The target was a nucleotide-binding protein from Sphingomonas.

Target sequence: MPTFVVDANVMVSAMLGRSLPLLLDIALESVLLTPMPMIFEAKHAIAQRRGADAAARVDGLLELIAPVQPFAFVHCEAEARARLEAGGQSDWPVLATALAFDAEIWSRDVDFFGIGVAVWTTRNISRAIPVRTNRNHGATDG

Starting nanobody, numbered sequentially along the chain: QVQLVESGGGLVQVGGSLRLSCVVSGSVSDMRVMGWYRQAPGKRREMVADINKEGDTVYAGSVKGRFTISRDNAKKTSYLQMNNVKPEDTGVYYCRLRADESYWGQGTQVTVSS

This is the structural model for those sequences.
Amino acid sequence: MPTFVVDANVMVSAMLGRSLPLLLDIALESVLLTPMPMIFEAKHAIAQRRGADAAARVDGLLELIAPVQPFAFVHCEAEARARLEAGGQSDWPVLATALAFDAEIWSRDVDFFGIGVAVWTTRNISRAIPVRTNRNHGATDG
Amino acid sequence: QVQLVESGGGLVQVGGSLRLSCVVSGSVSDMRVMGWYRQAPGKRREMVADINKEGDTVYAGSVKGRFTISRDNAKKTSYLQMNNVKPEDTGVYYCRLRADESYWGQGTQVTVSS
Repeated sequence: MPTFVVDANVMVSAMLGRSLPLLLDIALESVLLTPMPMIFEAKHAIAQRRGADAAARVDGLLELIAPVQPFAFVHCEAEARARLEAGGQSDWPVLATALAFDAEIWSRDVDFFGIGVAVWTTRNISRAIPVRTNRNHGATDG
Repeated sequence: QVQLVESGGGLVQVGGSLRLSCVVSGSVSDMRVMGWYRQAPGKRREMVADINKEGDTVYAGSVKGRFTISRDNAKKTSYLQMNNVKPEDTGVYYCRLRADESYWGQGTQVTVSS
């Protein structure tokens, strides 16, 4: 059962685009985390496009995506920033959370190259899921 | 050989409390993340809580404020304190260790009755 840190752009795409069914399917087979700053970023982006009522629907995703408080990842800030390029520094909470909880990253952004953590896009995230059974997964989890 | 042994499961009334324990035995090099997961009949296994070596925690939204994960690194043990339990907390609770590999316990049944 893999663990993914979800970037703000994945949540925005689920709420405004067509990727909500995929997010629901991935959540069934994985642990989804997101740092609290990414929730606020997603709500802000949605509010600008669709208004406050639409932004509030992000809270429904938090039944599937566990929010991570800043206290739980800020100790990884220096390591995260050291691995990120100058143009990707705003993404440090996502990488810091992944380092803190031994997780991979789910993002639509490609600026995570060479950071030493596996990164999945919405297009390929299904390949990160082990072979499924029709019901319960056994003790096997890669 | 690494083994994870859960204990403390059983029957508990709605609103009650229960404490689960998981002891890791055997040789393991780096206990990076310990966690508790649960599976209700006909549902998928879901994360309840994870805790890293530094003691940082993350919780599923459905249990936040009611459940507390902790670990004792010297005893190679994790604990799940379950307070104010609800019928939807019924299921098999699995201990998980993420180290050199991902290890699972055999599970302990928790049944919440009204």

All structures and effects on binding described here were computed from models of the interface, and none was measured.

The first round introduced E54→K in CDR2, where the glutamate had only grazed target H75. The modelled interface improved, and the variant became the incumbent. The lysine lay against H75, probably because its longer chain offered the ring more surface.

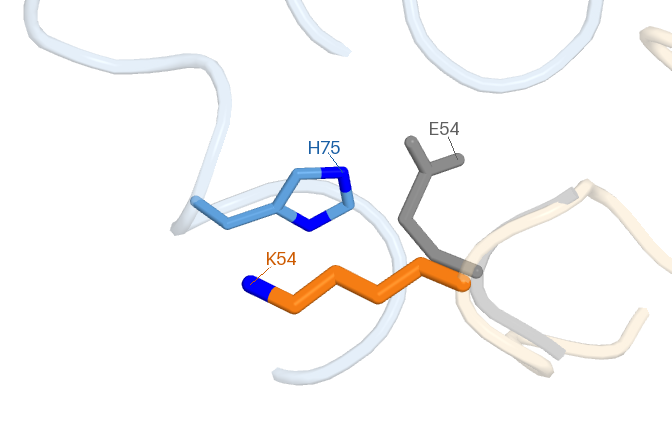
E54→K beside target H75, with the old side chain in gray, the new one in orange and target residues in blue. Each close-up shows one of several predicted models, with close polar atoms joined by dashes; some don't hold up in repeat predictions, and the text doesn't count them.

Round two tested R32→N in CDR1, replacing an arginine that rested against target D102 and formed a salt bridge with it. The mutation was predicted to be severely damaging. The nanobody could no longer be placed reliably, plausibly because asparagine lacked both the reach and the charge to pair with the aspartate.

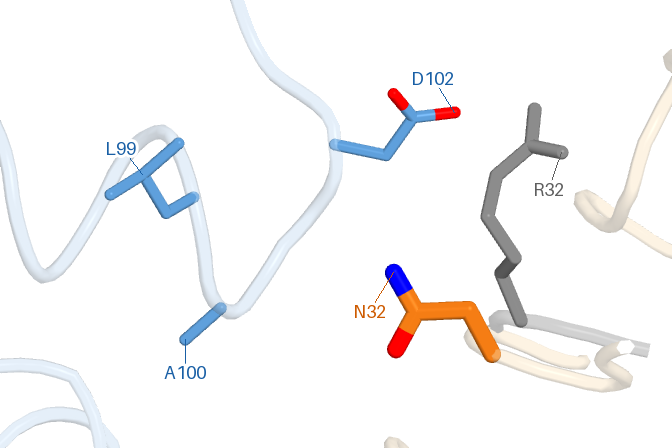
R32→N with target L99, A100 and D102.

In round three, D50→N altered a CDR2 residue in marginal contact with target F101. The modelled interface deteriorated sharply, and no dependable binding arrangement emerged. So faint a contact did not explain the result, although the near-identical shapes of the two side chains suggested that the negative charge mattered.

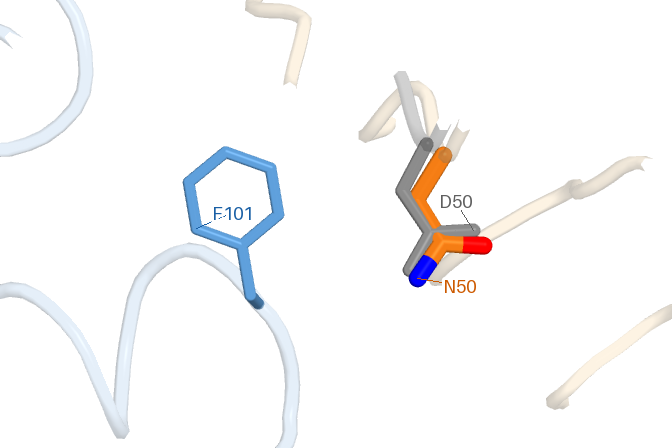
D50→N near target F101.

Round four combined R32→K, at the salt bridge to target D102, with D100→S, at a CDR3 position without steady target contact. The pair was predicted to be advantageous, and both mutations entered the incumbent. Lysine preserved the contact and salt bridge, S100 stayed clear of the target, and binder R98 gained a hydrogen bond to target T3. Neither mutation could be credited separately.

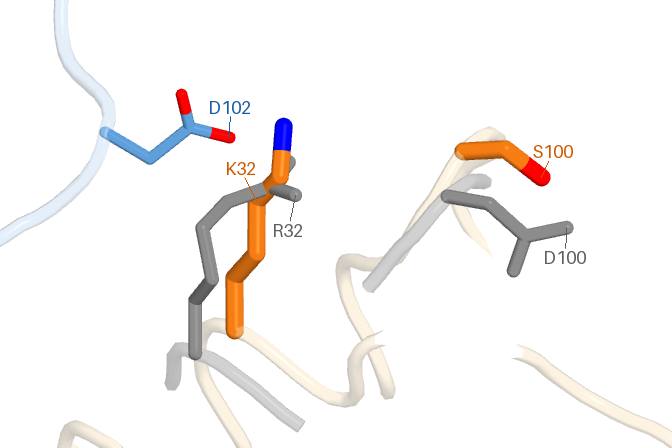
R32→K and D100→S, with target D102.

The mutations of round five were N52→S and R98→G. The asparagine had hydrogen-bonded to the backbone of target A100, and the arginine to target T3 and the backbone of F101. The modelled interface deteriorated. The nanobody adopted a different pose, with S52 against target F113 and G98 brushing V110, which suggested that one or both original side chains had helped to fix its orientation.

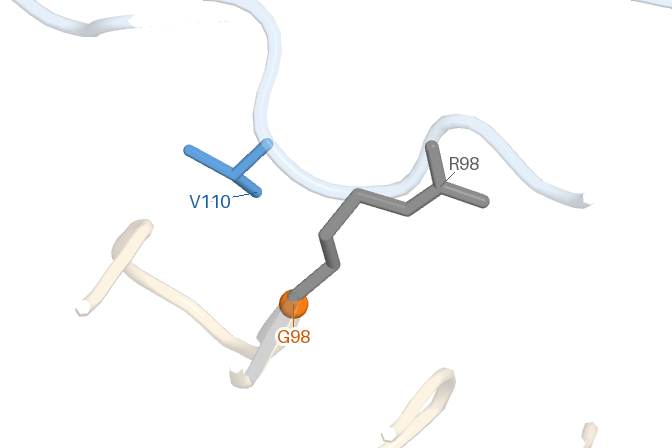
R98→G near target V110, with the old binder overlaid on the new pose.

Round six made the single mutation K32→H, at the lysine paired with target D102. This was predicted to be damaging. Histidine still touched D102 but formed no salt bridge, as expected of a shorter, mostly neutral side chain. Elsewhere, binder R98 lost its bond to target T3, while binder R44 gained contact with target E29.

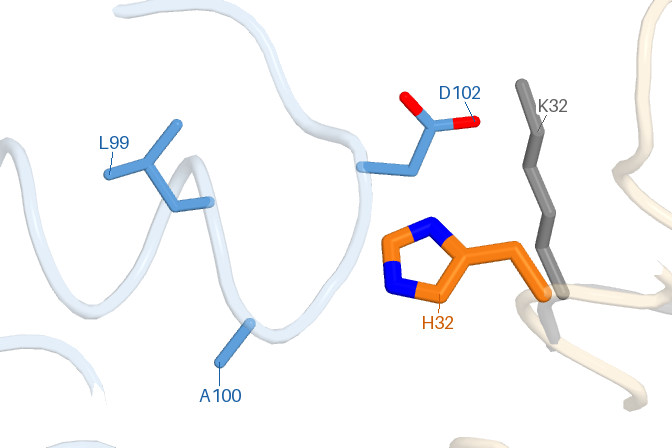
K32→H with target L99, A100 and D102.

Round seven paired V33→E with D56→L. The valine had sat against target F101, while the aspartate had touched target A72 and hydrogen-bonded to H75. A large deterioration of the modelled interface followed, leaving no credible placement. Pressing a charge against an aromatic ring was a likely cause, but the loss of polarity at binder position 56 could also have contributed.

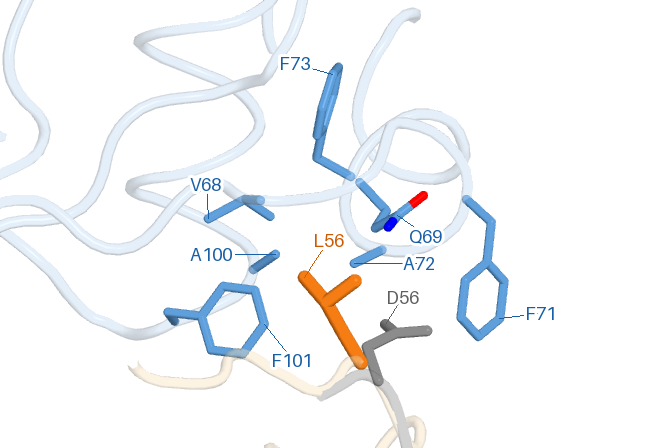
D56→L among target F71, A72, F101 and their neighbours, with the variant overlaid on the earlier pose.

In round eight, N52→F replaced the hydrogen-bond partner of the target A100 backbone, and T57→R replaced a residue that skimmed target A72 and F101. The combination was predicted to be highly damaging, and the pose became uncertain. Both side chains were much larger than their predecessors, so either might have crowded CDR2, and phenylalanine could not supply the hydrogen bond.

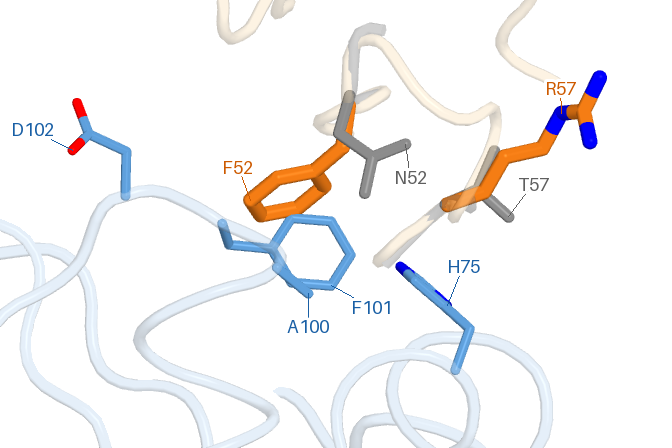
N52→F and T57→R with target H75, A100, F101 and D102, the variant overlaid on the earlier pose.

Round nine brought together D50→G, at the fringe of target F101, and Y103→E, at a CDR3 residue with no lasting target contact. The modelled interface deteriorated markedly. No pose could be assigned with confidence, as with asparagine at position 50, which again pointed to the lost acid without excluding an effect of E103.

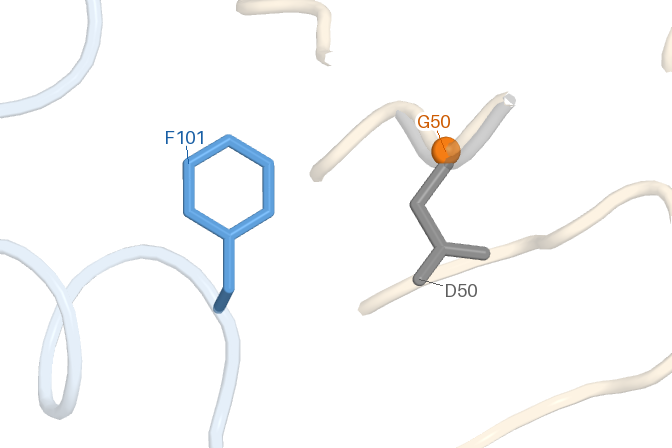
D50→G near target F101, with the variant overlaid on the earlier pose.

Round ten tested D50→E and D56→S, the former at the light contact with target F101 and the latter at the contacts with target A72 and H75. The pair was predicted to be tolerated, and the incumbent stood. E50 still grazed F101, while S56 touched A72 and hydrogen-bonded to its backbone in place of H75. Binder V58 lost contact with target A66, and binder W104 with target M1. Unlike asparagine and glycine, glutamate retained the charge at position 50, which may have explained the tolerance.

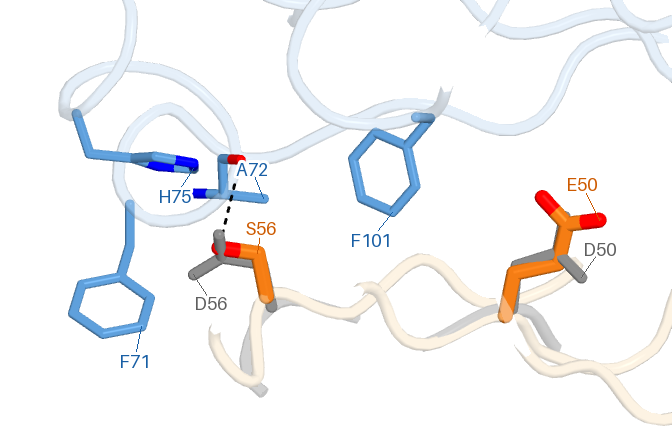
D50→E and D56→S with target F71, A72, H75 and F101.

In round eleven, S29→T changed a CDR1 residue lacking steady target contact, and T57→G removed a side chain that lightly met target A72 and F101. The modelled interface improved, and both mutations were carried forward. Neither new residue engaged the target consistently. However, binder N52 moved its hydrogen bond from the backbone of target A100 to that of A72, binder D56 gained contact with target F71, and binder W104 parted from target M1. Glycine may have let CDR2 settle differently, although its effect was not isolated.

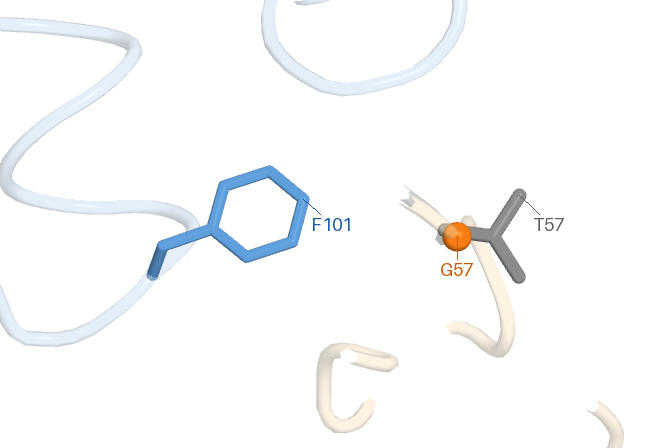
T57→G near target F101.

Round twelve combined K32→R with K54→Y. In the incumbent, K32 now touched target D102 without a salt bridge, and K54 lay along target H75. The modelled interface was essentially unchanged, and neither mutation was kept. Arginine restored the salt bridge and tyrosine maintained the H75 contact, suggesting that position 54 needed contact surface more than positive charge.

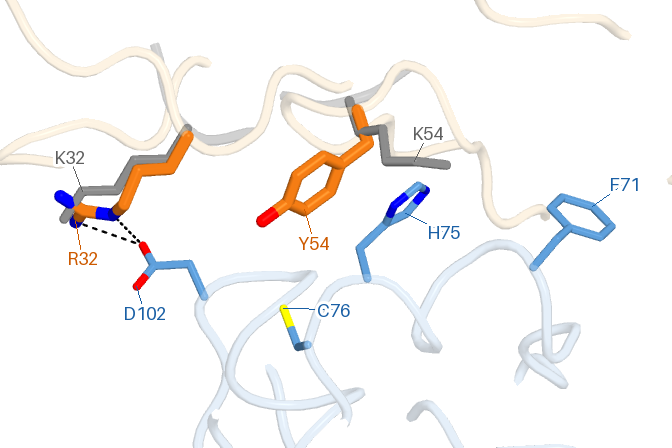
K32→R and K54→Y with target F71, H75, C76 and D102.

The thirteenth round introduced D56→Y, where the aspartate rested on target F71 and A72, and Y103→D, where the tyrosine had no regular partner on the target. Together they were predicted to be tolerated, but they did not displace the incumbent. Y56 met the same two residues and D103 made no steady contact, so position 56 apparently had room for a ring and did not require an acid.

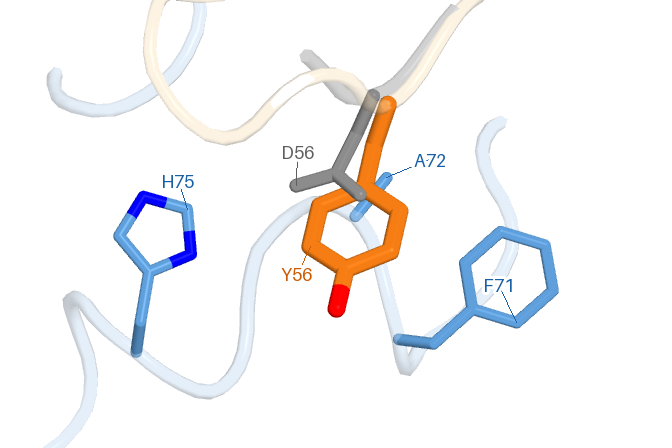
D56→Y with target F71, A72 and H75.

Round fourteen joined N52→F to D56→E. The asparagine had bonded to the backbone of target A72 and touched F101, and the aspartate had contacted target F71 and A72. The predicted effect was severely damaging. The pose changed, and neither new residue held a contact with the target. Because position 56 had accepted varied side chains and both F52 variants fared badly, phenylalanine was the likelier cause, though it was never tested alone.

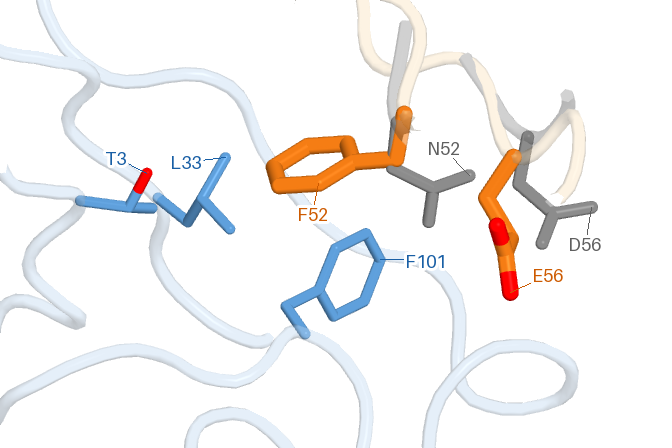
N52→F and D56→E with target T3, L33 and F101, the old binder overlaid on the new pose.

In round fifteen, V33→A shortened a side chain lying against target F101, and V58→I enlarged one nestled among target L33, A66, V68 and F101. The modelled interface deteriorated steeply, with no trustworthy pose remaining. Although both mutations preserved nonpolar character, alanine may have left a gap, isoleucine may have overfilled its site, or both.

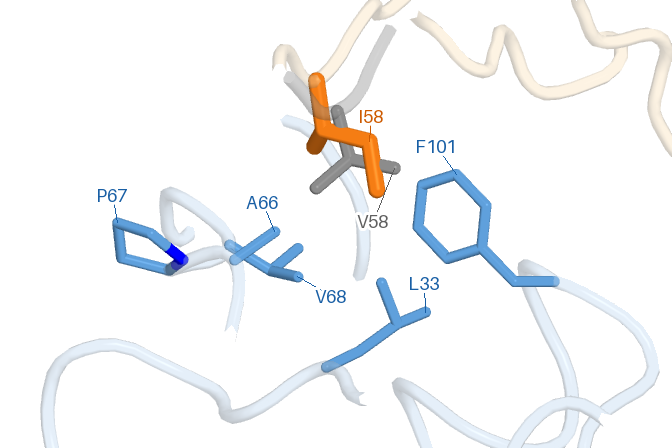
V58→I among target L33, A66, P67, V68 and F101.

Round sixteen tested V58→M alone, at the same hydrophobic patch of target L33, A66, V68 and F101. It was predicted to be highly damaging. Methionine retained L33 and F101 but lost A66 and V68. Together with the isoleucine variant, this suggested that the patch selected for the compact shape of valine as well as for hydrophobicity.

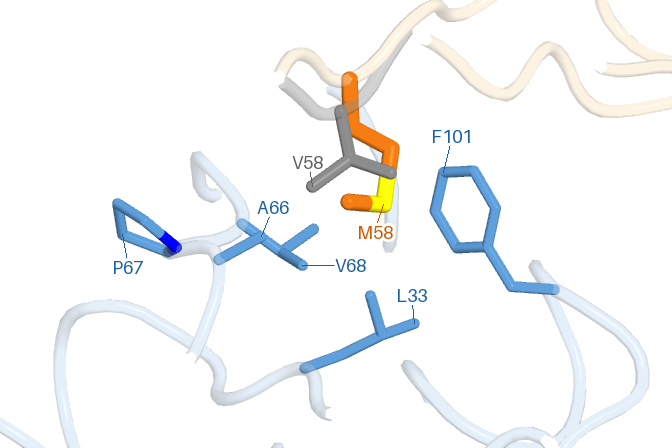
V58→M among target L33, A66, P67, V68 and F101.

The best design was therefore the incumbent from round eleven, carrying S29→T, R32→K, E54→K, T57→G and D100→S. Its interface was modelled with confidence and was greatly improved over the starting one.

Final sequence: QVQLVESGGGLVQVGGSLRLSCVVSGSVTDMKVMGWYRQAPGKRREMVADINKKGDGVYAGSVKGRFTISRDNAKKTSYLQMNNVKPEDTGVYYCRLRASESYWGQGTQVTVSS

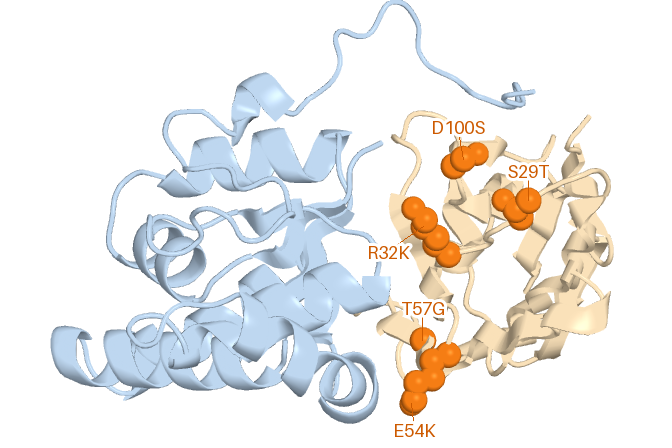
The final complex, with the target in pale blue, the binder in pale orange and side chains differing from the start as orange spheres.

The predictions favored a binder that enclosed target F101 with valines at positions 33 and 58, the latter also fitting against target L33, A66 and V68. They favored lysine or arginine at binder position 32, facing target D102, and an acid at position 50. The preferred pose also featured backbone hydrogen bonds from binder N52 to target A72 and from binder R98 to target F101 and D102. Binder positions 54 and 56 were more permissive, with lysine or tyrosine meeting target H75 and aspartate, serine or tyrosine meeting target A72. The remaining contacts were never varied: binder Y37 and M47 against target V31, Y37 and R96 at target M1, and R44 touching target L28 and salt-bridged to E29.

The models argued against short, neutral residues at binder position 32, loss of the charge at 50 and larger side chains at 58. On evidence from paired mutations only, they also disfavored a charged or smaller residue at 33, bulk at 52 or 57, and the joint removal of N52 and R98.